# Designing a minibinder for 5-formyltetrahydrofolate cyclo-ligase

The target is 5-formyltetrahydrofolate cyclo-ligase from Gammaproteobacteria.

Target sequence: MDRQQLRKQMRLKRRALSRKQQTTASEGLKRVLIRNPILLGRKRLAFYLASDGEISTQPLLKWALATGKECYLPVLHPVRHNRLWFVRYRPGCPMKRNKYGIDEPCGVRNPRVPAWGLDLVLLPLVAFDPFGGRLGMGGGYYDRTFAYKHRRGGMKGPKLLGLAHELQKTERLELASWDIPLAGVATDRSLYIS

Starting binder: GNPRGAYDEARLDRQLARLERMPSASPDIIADLEEMLEFFEEEVAEFEGLIAAESAGRPVTADEREAYEVHRRNRDIIRRLLRKFRAAAAAQ

Computed backbone of the complex, before any changes:
């Protein structure tokens, strides 16, 4: 099955989840992650706002805010249109929809952080395998934003952790040469370390 | 542990502190610092504009002031690091 067909199949599967199933999955994801060493001691965390049936980070985001983490959301880069900015999020901050229908923090005065200044990035996946293979939405925004991680001898960037529903687990996937390495994948049921 | 996460540490701050203690750096580190400087220069300039506009009756929030202070500090550190590392590279 080619990458586009797999994307379509997995998106249909996750869209079919009920509101209750999505809520249960989001709480499961929080439980999987809140005691994991990957969160310990990290200050600047990037989340995403779930769309298109993606597993929700909301329970984890609320926990992170309550425990004093600096939380950021992706915003489409206004100049480098195929990249992401990361803007500080607090409950109640002004929001607007981007061209994909996803809410972004807005306002001329919202603090930003450079992508390489984050400590942990939680990013949505469409499919993954337990061996380090993964498939994103196809726009390449995260891959291009974090491309410096392939640079030998450079400064270390954030850890990148893919998030998905367990049902998005698939058979072995081949990574493309431009795919950035992930530290692992977390689901509502398990953490898969690559 | 601490319920607020007050003792969490930003990786970037640790990396910059380590680089301040180093006499030289690789070309890849210099290139990363140059990209970082571009970001912080833009952010500081934007926040300086916000501070100047405060005279028009719009107060700067605590979060905005904190972010400005961090960005300005990081810009100044990176400027200093690049001067050091470029000088070391030229001497070799």
């Amino acid at each position: 099955m080619d990458r586009q067909q797999l994307r379509k199949q997995m998106r249909l599967k996750r869209r079919a989840l009920s509101r209750k199933q999505q809520t249960t999955a989001s709480e499961g994801l929080k439980r999987v992650l809140i005691r994991n060493p990957i969160l310990l001691g990290r200050k600047r965390l990037a989340f995403y706002l779930a769309s298109d049936g993606e597993i929700s980070t909301q329970p984890l985001l609320k926990w992170a805010l309550a425990t004093g983490k600096e939380c950021y959301l992706p915003v489409l880069h206004p100049v480098r249109h195929n990249r992401l900015w990361f803007v500080r999020y607090r409950p109640g901050c002004p929001m607007k929809r981007n061209k994909y229908g996803i809410d972004e923090p807005c306002g001329v005065r919202n603090p930003r952080v450079p992508a390489w200044g984050l400590d942990l990035v939680l990013l949505p996946l469409v499919a993954f395998d337990p061996f380090g293979g993964r498939l994103g939405m196809g726009g390449g925004y995260y891959d291009r934003t974090f491309a410096y991680k392939h640079r030998r001898g450079g400064m270390k960037g954030p850890k990148l952790l893919g998030l998905a529903h367990e049902l998005q687990k698939t058979e072995r996937l081949e990574l493309a040469s431009w795919d950035i390495p992930l530290a692992g994948v977390a689901t509502d049921r398990s953490l898969y370390i690559s | 542990g601490n319920p607020r996460g007050a003792y969490d540490e930003a990786r970037l701050d640790r990396q910059l502190a380590r680089l301040e203690r180093m006499p030289s750096a690789s070309p890849d580190i210099i290139a990363d610092l140059e990209e970082m400087l571009e970001f912080f220069e833009e952010e500081v300039a934007e926040f300086e504009g916000l501070i100047a506009a405060e005279s028009a009756g719009r107060p700067v929030t605590a979060d905005e002031r904190e972010a400005y202070e961090v960005h300005r500090r990081n810009r100044d550190i990176i400027r200093r690091l690049l001067r050091k590392f470029r000088a070391a590279a030229a001497a070799q």

All structures and binding effects here are computed, not measured.

## The binder's opening loop and helix 2

Problem: In the binder's opening loop, G5 makes a backbone hydrogen bond with target T67. What does G5I do?

Solution: The modelled interface improves greatly, and this variant becomes the incumbent, the design on which further changes are made. I5 only grazes target R44, but the pose shifts: binder D8 leaves target G41, R42 and K43, while binder R4 and A6 reach target R109, P111 and V113. Replacing flexible glycine may help by repositioning the loop.

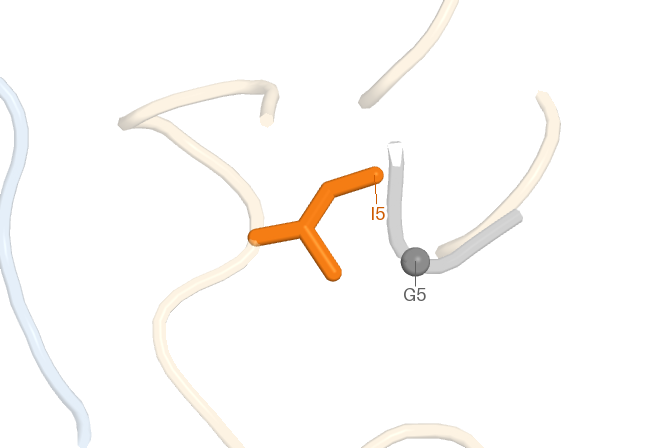
G5I, with the old binder laid onto the new pose; close-ups show old side chains gray, new ones orange and target residues blue, though none is near enough here. In every panel, a dashed line is a polar contact in that particular model; a bond that most other predictions lack is treated as absent in the text.

Problem: Binder A6 rests against target V113. In helix 2, M36 contacts target W116 and M155, and E38 forms salt bridges with target R80 and R83. How do A6S, M36V and E38D fare together?

Solution: Computed binding drops sharply, so the incumbent stays. No reliable pose emerges to explain why, although the shorter valine and aspartate may fall short of their partners.

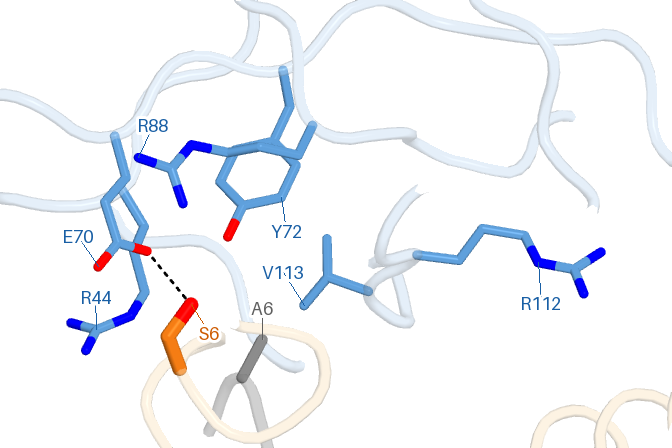
A6S with target R44, E70, Y72, R88, R112 and V113.

Problem: Binder D32, in helix 2, forms a salt bridge with target R151, touches G153 and hydrogen-bonds to the M155 backbone. What follows from D32W?

Solution: The change is expected to reduce affinity greatly and is dropped. Tryptophan lies against target G154 and M155, which apparently cannot make up for the lost charge pair and hydrogen bond.

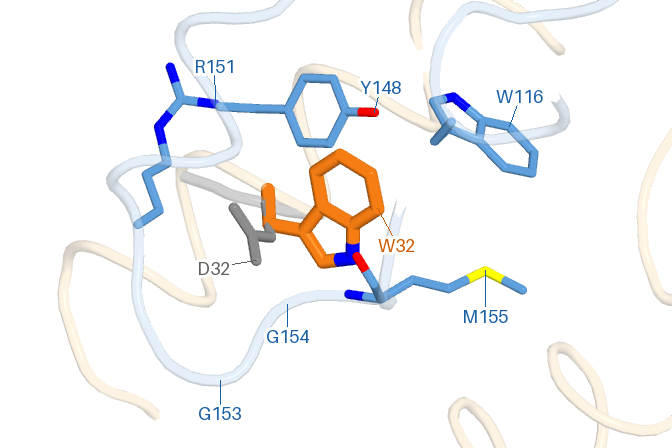
D32W with target W116, Y148, R151 and G153 to M155.

Problem: Binder loop residue R4 touches target R109 and P111 and hydrogen-bonds to the R109 backbone. What about R4Y?

Solution: The calculation favors it, and Y4 is carried forward. Tyrosine retains the hydrogen bond and the contact with target P111, which binder P3 now joins. An uncharged ring plausibly suits the proline surface while avoiding repulsion from target R109.

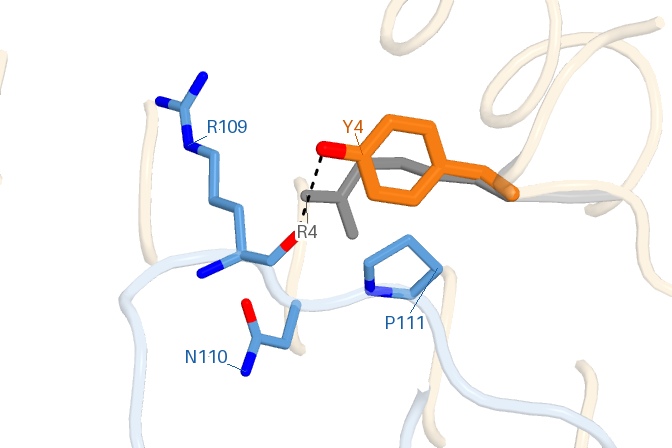
R4Y with target R109, N110 and P111.

Problem: Along binder helix 2, I29 touches target G153, E43 pairs with target R112, and E46 has no stable partner. What happens with I29N, E43Q and E46L?

Solution: Computed binding goes up, and all three enter the incumbent. N29 hydrogen-bonds to the backbone of target G153, while Q43 and L46 merely brush target R112 and V108, respectively. Glycine leaves its backbone accessible, which may suit asparagine, but no single change can take the credit.

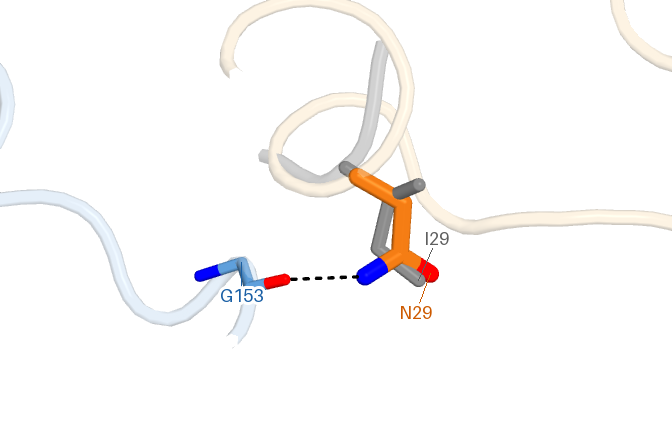
I29N with target G153.

## The rim and the target's glycine-containing loop

Problem: Binder A89, in helix 3, makes no lasting target contact. Does A89Q matter?

Solution: Predicted binding is about the same, and the incumbent stays. Binder D32 gains a hydrogen bond to the target G154 backbone, but glutamine itself finds no partner.

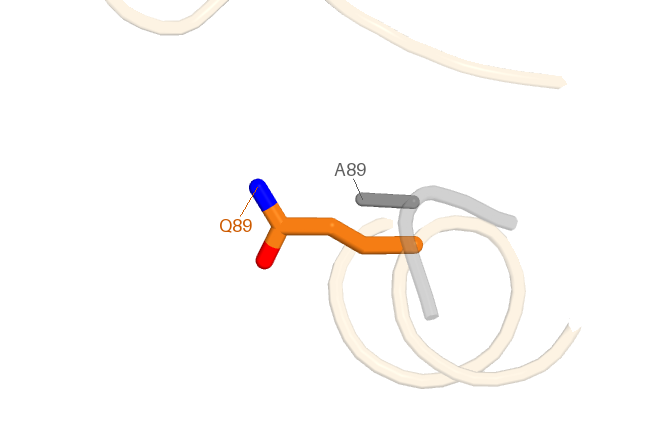
A89Q, with no target residue near enough to draw.

Problem: P3, in the binder's opening loop, leans on target P111. How does P3L compare?

Solution: The calculation has no clear preference, so proline remains. Leucine reaches target E70 and R88 as well as P111, but charged neighbors may offer a hydrophobic side chain little.

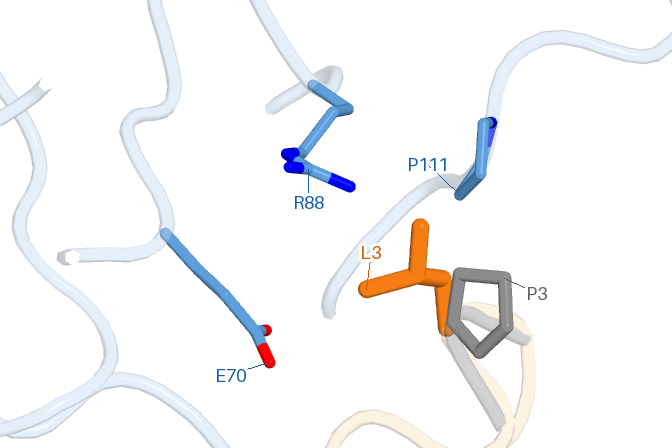
P3L with target E70, R88 and P111.

Problem: Binder N29 hydrogen-bonds to the backbone of target G153. What does N29S do?

Solution: Computed binding holds level, and N29 stays. Serine makes the same bond, suggesting that either small polar side chain serves.

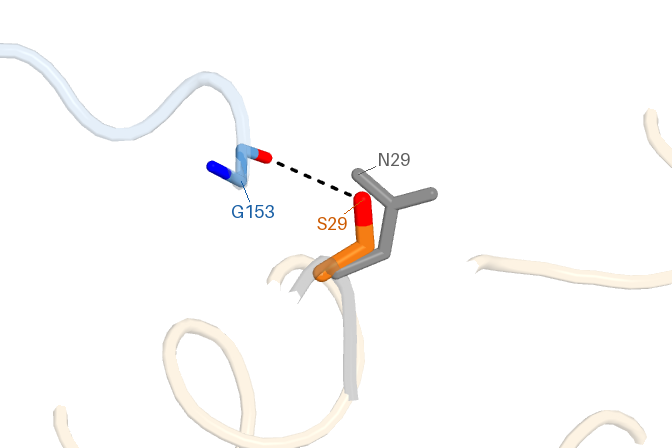
N29S with target G153.

Problem: Binder loop residue Y7 contacts target W116, D32 holds target R151 and the M155 backbone, and E54 in helix 2 lacks a steady partner. How do Y7F, D32N and E54L fare?

Solution: The variant is predicted to impair binding and is set aside. F7 still meets target W116, and L54 remains unengaged. N32 hydrogen-bonds to target R151 and the R152 backbone, but the salt bridge goes, as does binder N29's bond to target G153. Losing the charge is a plausible cause, consistent with D32W, though this variant does not isolate it.

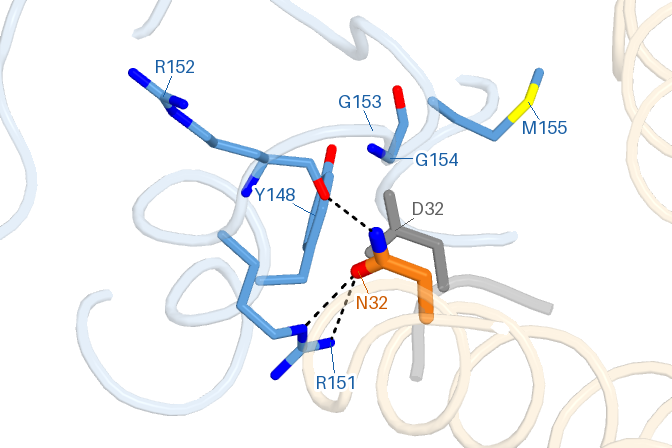
D32N with target Y148 and R151 to M155.

## Around target R109 and R112

Problem: Binder E54 has no regular contact with the target. What does E54Q bring?

Solution: Expected affinity hardly moves, and the change is not kept. Glutamine is equally unengaged, so this charge seems unimportant.

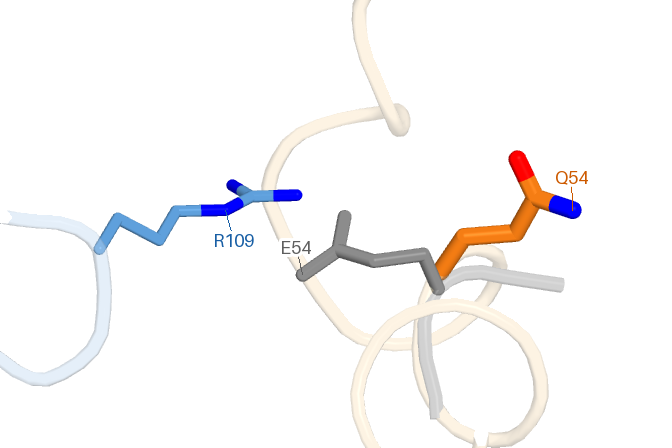
E54Q with target R109.

Problem: P59, in the loop before binder helix 3, grazes target R109. What comes of P59A?

Solution: The modelled interface is neither better nor worse, so proline stays. Alanine's backbone hydrogen-bonds to target R109, apparently to little net effect.

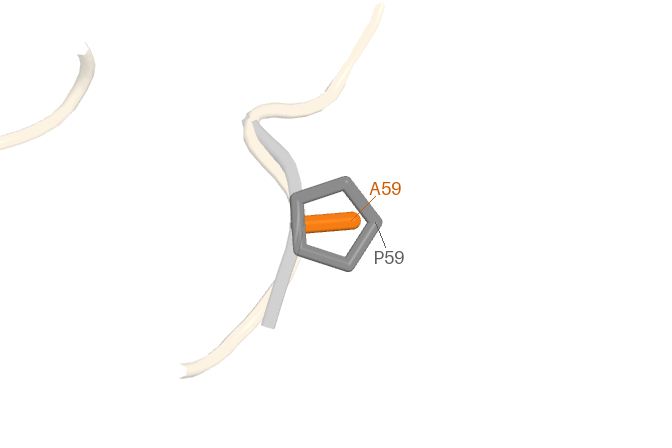
P59A, with no target residue close enough to show.

Problem: Binder A6 touches target V113, Q43 brushes target R112, and I77 in helix 3 has no stable contact. What results from A6T, Q43E and I77R?

Solution: Computed binding is essentially unchanged, and the incumbent stands. T6 hydrogen-bonds to the target R112 backbone, E43 regains its salt bridge, and R77 stays free. Binder E38 also gains target R83, and binder E42 gains target H77 and W85. These polar contacts may only repay the cost of displacing water.

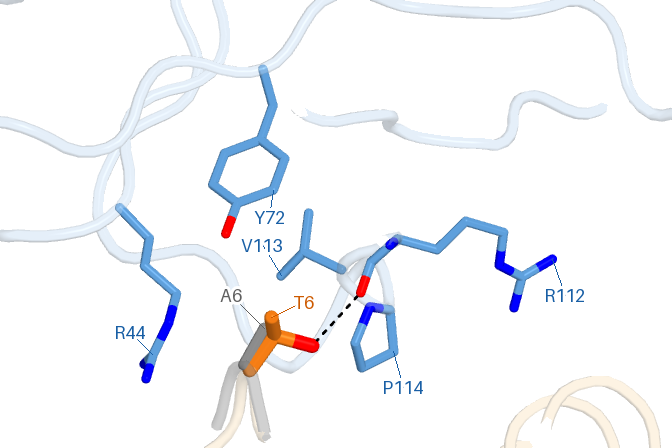
A6T with target R44, Y72, R112, V113 and P114.

## From target M155 back to V113

Problem: Binder E35, in helix 2, lies against target Y148 and M155 and pairs with R151. How does E35M do?

Solution: Predicted affinity stays similar, and E35 remains. Methionine keeps target Y148 and M155 and adds W116, but the salt bridge disappears and binder D32 loses its bond to the target M155 backbone. Gains and losses may cancel.

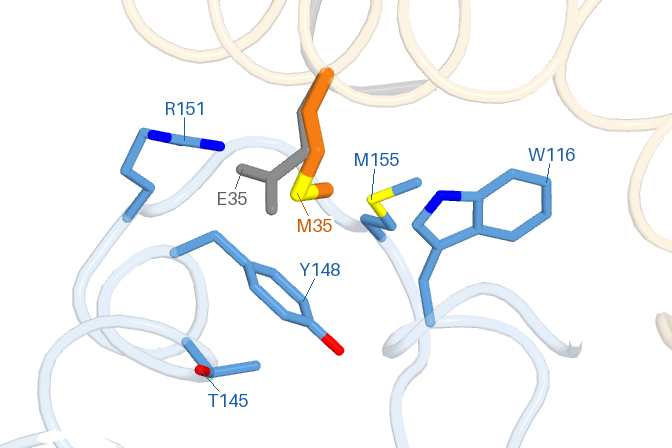
E35M with target W116, T145, Y148, R151 and M155.

Problem: R11, in binder helix 1, rests on target K156. What does the charge reversal R11E do?

Solution: It is neither favored nor disfavored by the calculation, so R11 stays. Glutamate scarcely reaches the lysine, probably too loosely for opposite charges to help.

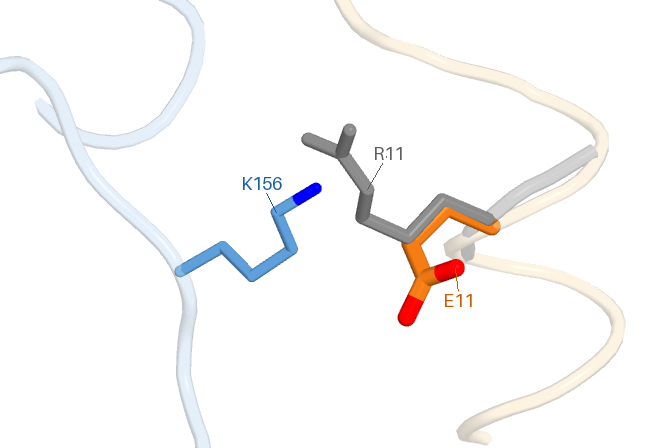
R11E with target K156.

Problem: Binder A6 sits against target V113. What does A6S do alone?

Solution: Computed binding is about level, and alanine is retained. Serine keeps that contact and hydrogen-bonds to the target R112 backbone. This points to M36V, E38D or both in the earlier loss, although the incumbent has since changed.

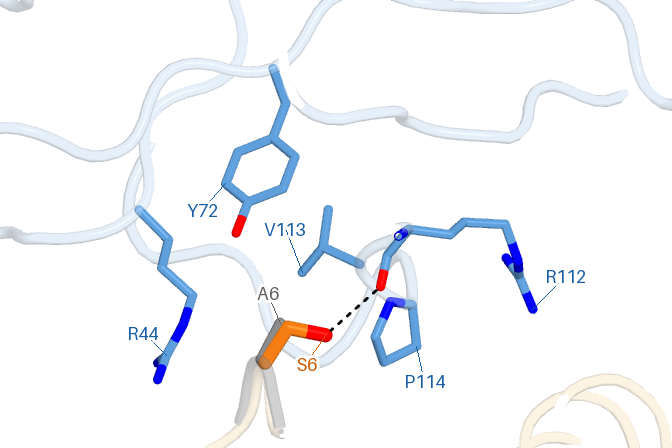
A6S with target R44, Y72, R112, V113 and P114.

Problem: Binder A6 contacts target V113. In helix 2, E42 touches target W85 and pairs with R112, while A53 has no steady partner. What about A6T, E42D and A53K?

Solution: The modelled interface fares much the same, and none is adopted. T6 again bonds to the target R112 backbone, D42 keeps both partners, and K53 finds none. Position 42 seems to tolerate a shorter acid.

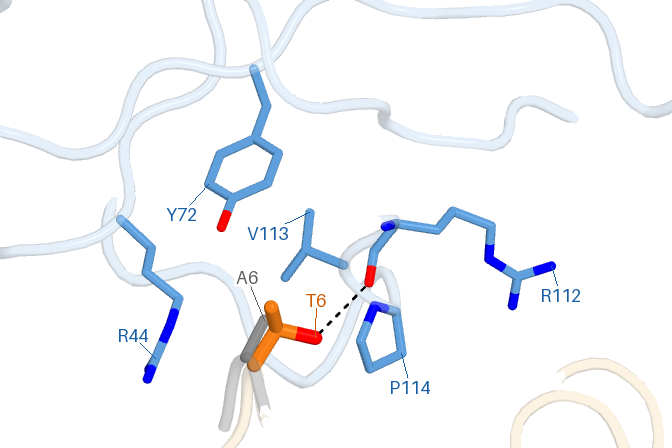
A6T with target R44, Y72 and R112 to P114.

## The whole interface

The best design carries R4Y, G5I, I29N, E43Q and E46L, and is predicted to bind far better than the starting binder.

Final sequence: GNPYIAYDEARLDRQLARLERMPSASPDNIADLEEMLEFFEEQVALFEGLIAAESAGRPVTADEREAYEVHRRNRDIIRRLLRKFRAAAAAQ

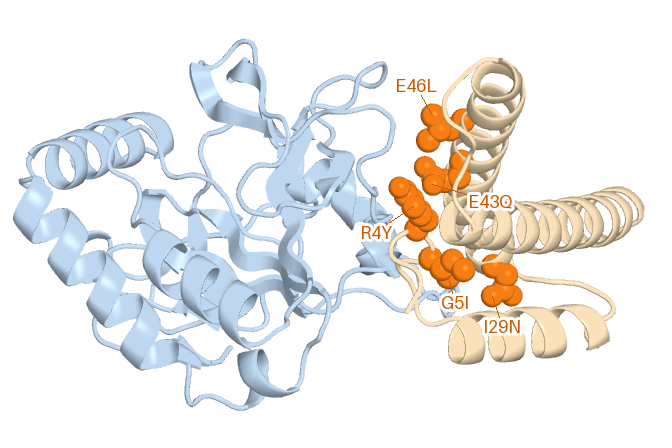
The final complex, with the target pale blue, the binder pale orange and side chains that differ from the start as orange spheres.

In the binder's opening loop, the predictions favor isoleucine over glycine at position 5, probably for the pose it supports, and tyrosine over arginine at 4, beside target R109 and P111. Alanine or serine at 6 suits target V113.

Binder Y7, M36, F39 and F40 form a hydrophobic cluster around target W116. Nearby, binder acids meet target arginines: D32 and E35 with R151, E38 with R80, and E42 with R112. Aspartate appears preferred at 32, whereas 35 also accepts methionine and 42 either acid. A small polar residue at 29 can bond to the target G153 backbone.

The predictions argue against removing the charge at binder position 32 or shortening 36 and 38 together. Added contacts at the rim and changes away from the target bring little computed benefit.